The starting design is a 117-residue nanobody (VHH) directed at a DUF2241 domain-containing protein.

Target sequence: MSGVTDLQTLLATLEPKLLQGEFVFAAAPPDSMEACILLKPLGVFAEAEGLTVILPTDVGAKTGWPLSSPCRCISMTVHSSLEAVGLTAAMAGALAAQGISANVIAGYYHDHIFVPAKDAERAIATLRALAQDAAATR

Starting design: QLQLVESGGGLVQAGGSMRLSCAASGFADNYLIGWHRQAPGKQRELVAKIFIDITIYDDSVKGRFTISRDNTKNTVYLQMNSLKVEDTAVYYCAARDVSREGAADYWGQGTQVTVSS

Predicted structure:
Amino acid sequence: MSGVTDLQTLLATLEPKLLQGEFVFAAAPPDSMEACILLKPLGVFAEAEGLTVILPTDVGAKTGWPLSSPCRCISMTVHSSLEAVGLTAAMAGALAAQGISANVIAGYYHDHIFVPAKDAERAIATLRALAQDAAATR
Amino acid sequence: QLQLVESGGGLVQAGGSMRLSCAASGFADNYLIGWHRQAPGKQRELVAKIFIDITIYDDSVKGRFTISRDNTKNTVYLQMNSLKVEDTAVYYCAARDVSREGAADYWGQGTQVTVSS
Repeated sequence: MSGVTDLQTLLATLEPKLLQGEFVFAAAPPDSMEACILLKPLGVFAEAEGLTVILPTDVGAKTGWPLSSPCRCISMTVHSSLEAVGLTAAMAGALAAQGISANVIAGYYHDHIFVPAKDAERAIATLRALAQDAAATR
Repeated sequence: QLQLVESGGGLVQAGGSMRLSCAASGFADNYLIGWHRQAPGKQRELVAKIFIDITIYDDSVKGRFTISRDNTKNTVYLQMNSLKVEDTAVYYCAARDVSREGAADYWGQGTQVTVSS
């Protein structure tokens, strides 16, 4: 029963915050970790094909690496995604219901959701509505 | 096939300044470029690196040395101020193309810097 109760409490206490700045996901060569770290990225994730690197758009544009479309980052104040059941699914599901692509990163301290820059305002509104709905029903 | 040629080394008194140049046959923003140095009997050590416009320095030179680049001249510089006797070494320019996997490191031949007391 703790998982269901914990989920409603976690959802009700979400505080989505739209971070300043625009970002891109860059595809760096697998042996380029040193270069990636020098750029002070938001994150680096090693994949079989190379390194996924999250960079400010202007920094990414200078690298010569393949880039995603621009995105914005929404950070949640609650820290529980590593231990909670259903939180990621609820947030991603709410965004999907609005036709919004989401890349969810569960950090040690907070969850972060990257959405297309064109969808950022709709995305944060969707996440706030999710939190308000959960608060009303607990 | 990247060729690197260092210049600007020589003899300088402690407290003095010197500027090293590394001329390349062609740089692009996707090169990770650095200066290393090797004192007699010691291992080669990093001095400074530049990637795009981001720079990093070894603690021993921070605040005294400045790395910079001019892509229109295919040149990377190391401005060395407040020189100390322990800065005496052969200084090497190094570059690696980080736009592709497995790129070789390119090294220059080195330029001697001697700081006298």

All structures and binding outcomes here are predictions from a modelled interface, not measurements. Residues are numbered sequentially along each chain, not by an antibody scheme.

The binder's CDR2 lies against a helical patch: F51 rests on target A35, L39 and W65, I52 on target K62 and T63, and I54 and I56 on target L38. Binder D53 forms a salt bridge with target K62. Binder K49 and R96 both pair with target E34, which L32 of CDR1 also touches. In CDR3, V98 sits on target A35 and E101 on target P30, while backbone hydrogen bonds link V98 to target W65 and G102 to target D31.

Each step mutates the reference, the best design so far, and is compared with it.

## Step 1: I33M

Binder I33, in CDR1, has no steady contact with the target. Modeling suggests that, upon I33M, the binder retains its affinity. Methionine makes no steady contact either, which probably explains the neutral result. The starting design remains the reference.

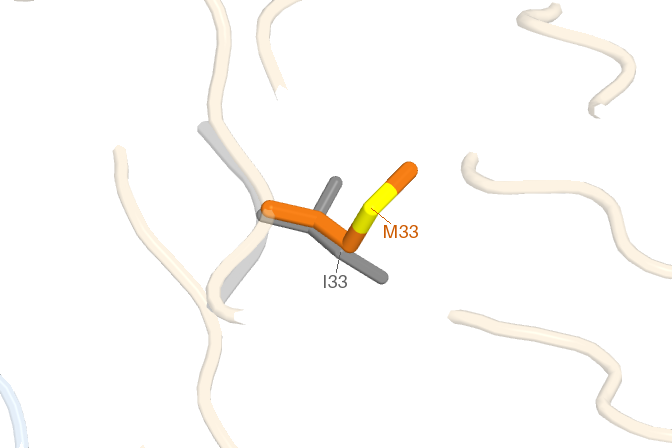
I33M, with the old side chain gray and the new one orange; target residues, blue in other close-ups, are too distant to be drawn. Throughout, dashed lines are the polar contacts of just the one model drawn; a bond that most other predictions lack is treated as absent in the text.

## Step 2: S99E

Binder S99, in CDR3, only grazes target P29 and W65. Introduced into the binder, S99E leaves predicted affinity about the same and is not kept.

Glutamate lies against target P29 and hydrogen bonds to W65. Elsewhere, some packing is gained and some lost, and binder V98 gives up its backbone hydrogen bond to target W65. These changes may cancel out.

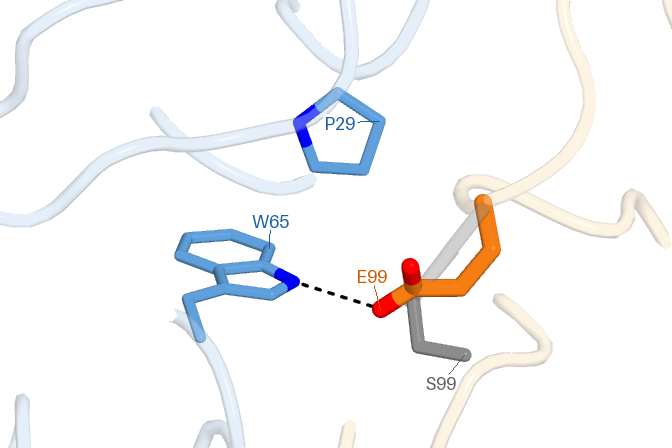
S99E beside target P29 and W65.

## Step 3: D53E and A103I

Binder D53, in CDR2, pairs with target K62, and A103, in CDR3, brushes target D31. Once D53E and A103I are in the sequence, predicted affinity is lower, and the reference stands.

The variant has no reliable pose. Glutamate keeps the charge but may be too long for the salt bridge, or isoleucine may crowd the target loop. The two effects cannot be separated.

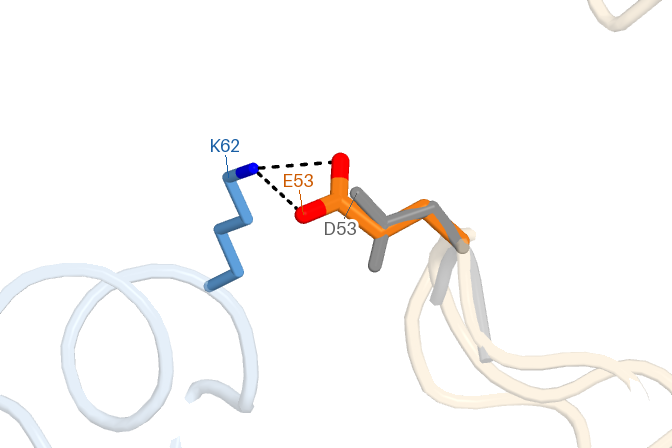
D53E beside target K62.

## Step 4: D53Q and E101L

This pair removes two negative charges from the binder: D53, the partner of target K62, and E101, which rests on target P30. Modeling suggests that the binder loses much of its affinity, so neither mutation is kept.

The complex is too uncertain to show new contacts. Loss of the salt bridge is a plausible cause, though leucine may also suit the loop around target D31 poorly.

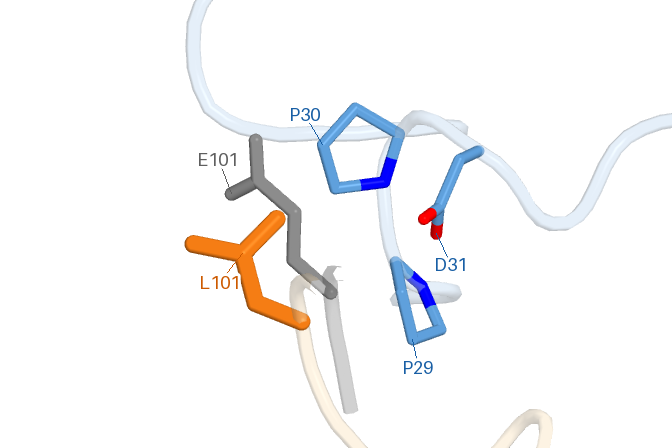
E101L, laid onto the earlier design's pose, with target P29, P30 and D31.

## Step 5: S99T and E101R

In the binder's CDR3, S99 lightly touches target P29 and W65, and E101 lies on target P30. Introduced together, S99T and E101R give a predicted affinity that is conserved, and the reference is unchanged.

Threonine settles against target G64 and W65, while arginine keeps the P30 contact. Tolerance of a charge reversal suggests that this contact depends more on the side chain's carbon stem than on its tip.

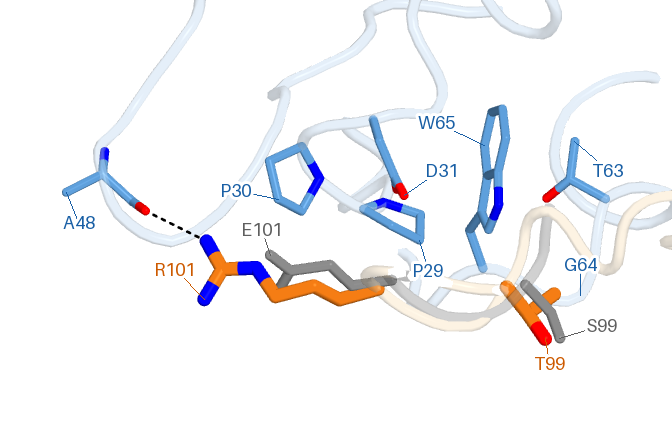
E101R and S99T near target P29, P30, D31, G64 and W65.

## Step 6: F51L

Binder F51, in CDR2, occupies the hydrophobic patch of target A35, L39 and W65. Once F51L is in the sequence, predicted affinity is higher, and this variant becomes the reference.

Leucine keeps target A35 and L39 but no longer reaches W65. Binder D29, N30 and K49 gain contacts with target K62, T63 and L38, respectively. Binder L32 and K49 lose their packing against target E34, and I52 leaves target T63. The smaller, still hydrophobic side chain probably lets the binder reseat with CDR1 closer to the helix carrying target K62.

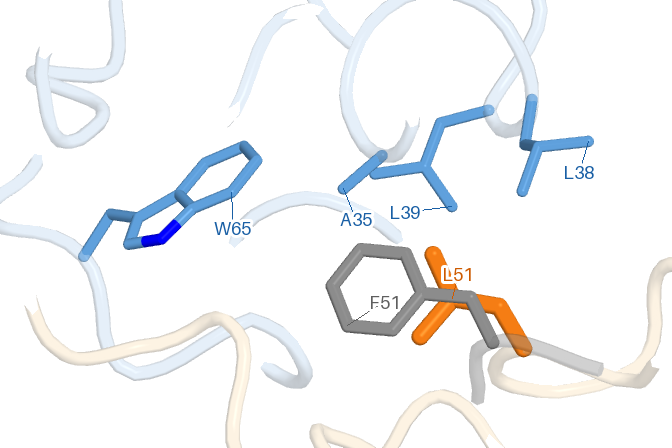
F51L among target A35, L38, L39 and W65.

## Step 7: R96L and G102Y

In CDR3, binder R96 forms a salt bridge with target E34, and G102 a backbone hydrogen bond with target D31. Modeling suggests that, upon R96L and G102Y, affinity falls sharply. The pair is dropped.

No dependable pose emerges. Leucine cannot replace the charge pairing with target E34, a likely cost, but a bulky tyrosine in place of flexible glycine could contribute too.

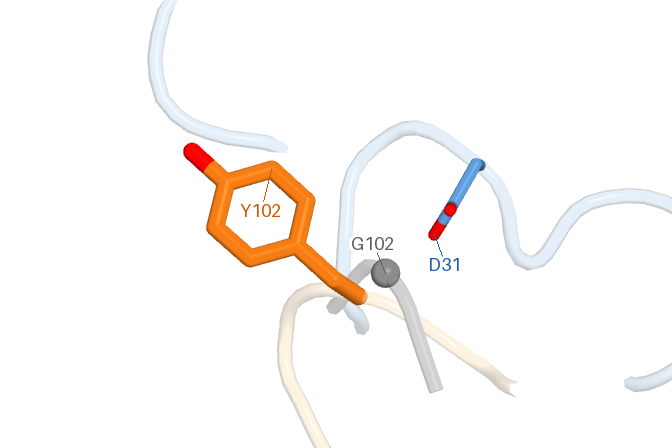
G102Y beside target D31.

## Step 8: I54L and V98L

Binder I54, in CDR2, now only skims target L38, while V98, in CDR3, sits on target A35 and makes a backbone hydrogen bond to W65. Introduced into the binder, I54L and V98L severely compromise predicted affinity and are not carried forward.

The binder cannot be placed with confidence. Both mutations preserve hydrophobicity, so shape is the likelier problem. A longer side chain at 98 might push the backbone away from target W65.

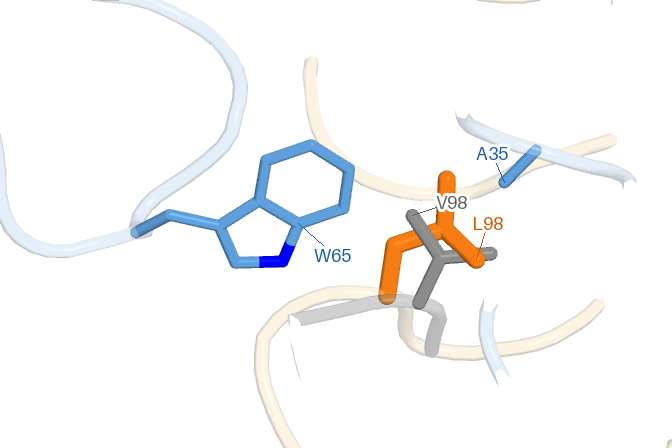
V98L with target A35 and W65.

## Step 9: N30H and I52W

Binder N30, in CDR1, touches target T63, and I52, in CDR2, lies against target L39 and K62. Once N30H and I52W are in the sequence, affinity is expected to be far lower, so the reference holds.

The new contacts are unresolved. Both mutations bring rings to the same part of the target, and either could overfill the available space.

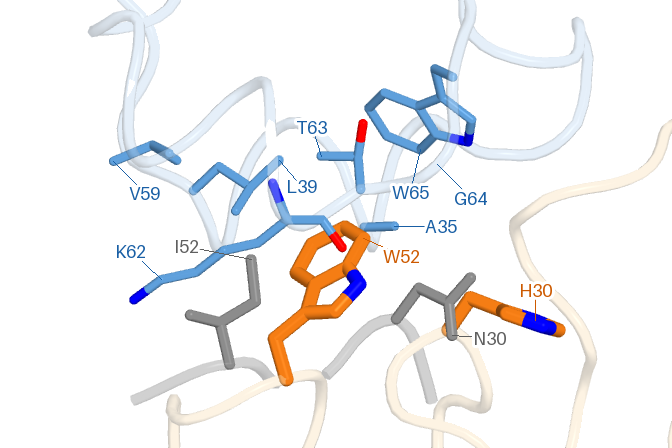
I52W and N30H near target L39, V59, K62 and T63.

## Step 10: V98W

Binder V98, which contacts target A35 and hydrogen bonds to W65, now changes alone. Modeling suggests that, upon V98W, the binder loses a great deal of affinity. Valine stays.

There is no trustworthy pose, but here the loss belongs to one position. Tryptophan is probably too large to fit against target A35, a reading consistent with the V98L pair in step 8.

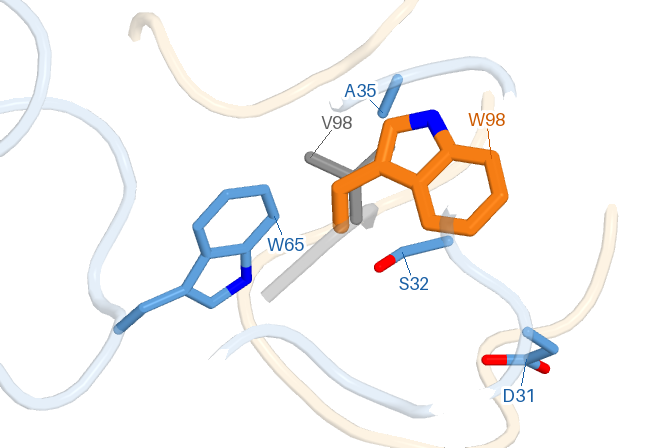
V98W with target D31, S32, A35 and W65.

## Step 11: I54T and G102R

Binder I54 makes marginal contact with target L38, and G102 has its backbone hydrogen bond to target D31. Introduced into the binder, I54T and G102R improve predicted affinity, and both join F51L in the reference.

Threonine rests on target L38 and hydrogen bonds to its backbone, while arginine preserves the bond to target D31. Binder I52 regains target T63, and E101 adds target P29. A smaller residue at 54 may fit better, and arginine may complement the acidic D31, although no salt bridge appears. Neither mutation can take the credit alone.

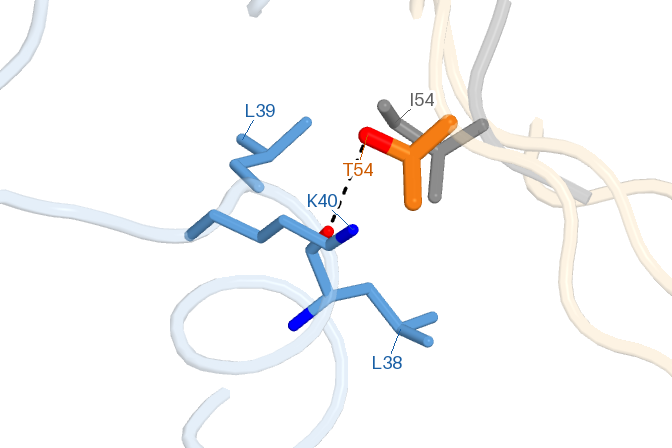
I54T beside target L38, L39 and K40.

## Step 12: S99A

Binder S99 now lies against target G64. Once S99A is in the sequence, predicted affinity is essentially unchanged, and the reference keeps serine. Alanine makes the same contact, suggesting that the hydroxyl adds little.

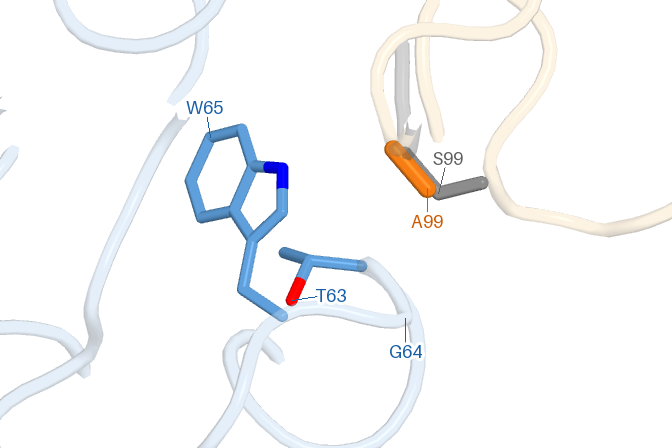
S99A near target T63, G64 and W65.

## Step 13: I56N and E101D

Binder I56, in CDR2, rests on target L38, and E101, in CDR3, on target P29 and P30. Modeling suggests that the binder retains its affinity with I56N and E101D. Neither is adopted.

Asparagine hardly reaches target L38, which also loses its contact with binder L32 and its hydrogen bond with T54. Aspartate still touches both prolines but brings its negative charge close to target D31. These changes look unfavorable, so the contacts do not explain the neutral outcome.

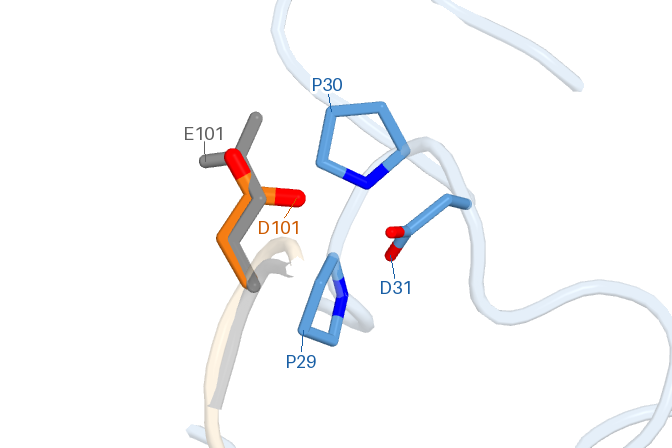
E101D with target P29, P30 and D31.

## Step 14: N30P and E101P

Binder N30 touches target T63, and binder E101 lies along target P29 and P30. Introduced together, N30P and E101P give a much weaker predicted affinity and are discarded.

The modelled pose is unreliable. Proline restricts the backbone and removes its amide hydrogen, so it may distort CDR1, CDR3 or both.

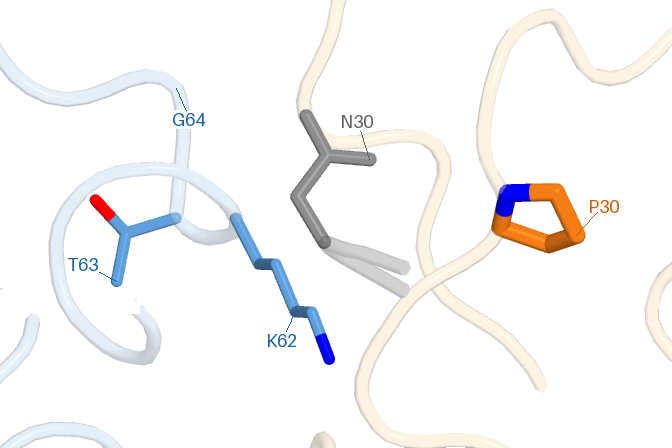
N30P, laid onto the earlier design's pose, with target K62, T63 and G64.

## Step 15: T54A and I56L

In CDR2, binder T54 and I56 both contact target L38, and T54 also hydrogen bonds to its backbone. Once T54A and I56L are in the sequence, predicted affinity is higher, and the variant becomes the reference.

Alanine gives up the hydrogen bond but touches both target L38 and L39, while binder L56 only grazes L38. Binder L32 loses target L38, and I52 loses target T63. A closer fit at 54 may outweigh these losses, but the two mutations are not tested separately.

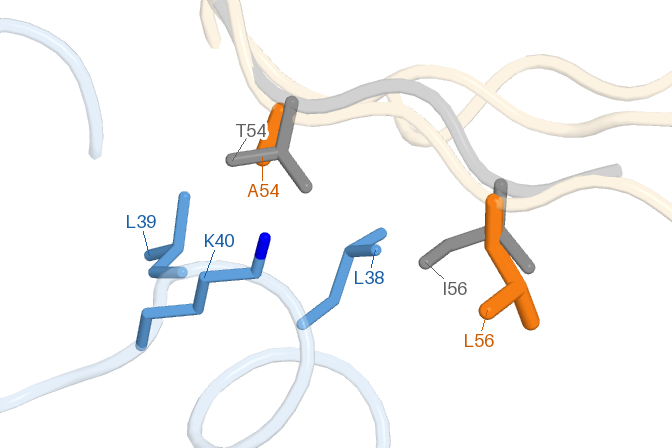
T54A and I56L beside target L38, L39 and K40.

## The resulting design

The best design overall carries F51L, I54A, I56L and G102R. Its predicted binding is far better than that of the starting design, and its interface is modelled with confidence.

Final sequence: QLQLVESGGGLVQAGGSMRLSCAASGFADNYLIGWHRQAPGKQRELVAKILIDATLYDDSVKGRFTISRDNTKNTVYLQMNSLKVEDTAVYYCAARDVSRERAADYWGQGTQVTVSS

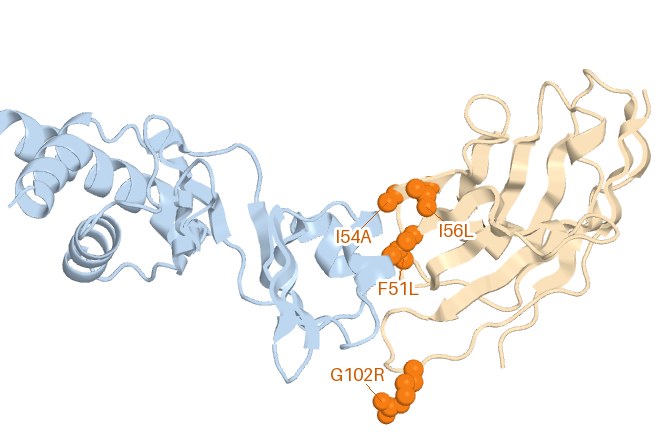
The whole final complex, with the target pale blue, the binder pale orange and the side chains that differ from the start as orange spheres.

## What this target wants

The predictions favor compact aliphatic side chains against the target's helical patch of A35, L38, L39 and V59. Binder L51, I52 and A54 cover it, and leucine over phenylalanine at 51 is the only gain traced to a single mutation. Position 54 shrinks in both other gains, each time alongside a second mutation. At binder 98 the predictions favor valine, which fits against target A35 and W65 and keeps a backbone hydrogen bond.

Polar contacts surround this core. Positive side chains at binder 49 and 96 pair with target E34, and backbone hydrogen bonds join binder N30 to target K62 and binder R102 to target D31. Aspartate is the cautious choice at binder 53: both pairs that replace it lower predicted affinity, although its salt bridge is absent from the final model.

Binder positions 56, 99 and 101 appear more permissive, with 101 accepting either charge. The clearest thing to avoid is a bulky residue at 98. On the weaker evidence of paired mutations, the predictions also disfavor large rings at 30 and 52, loss of the charge at 96, and prolines at 30 and 101.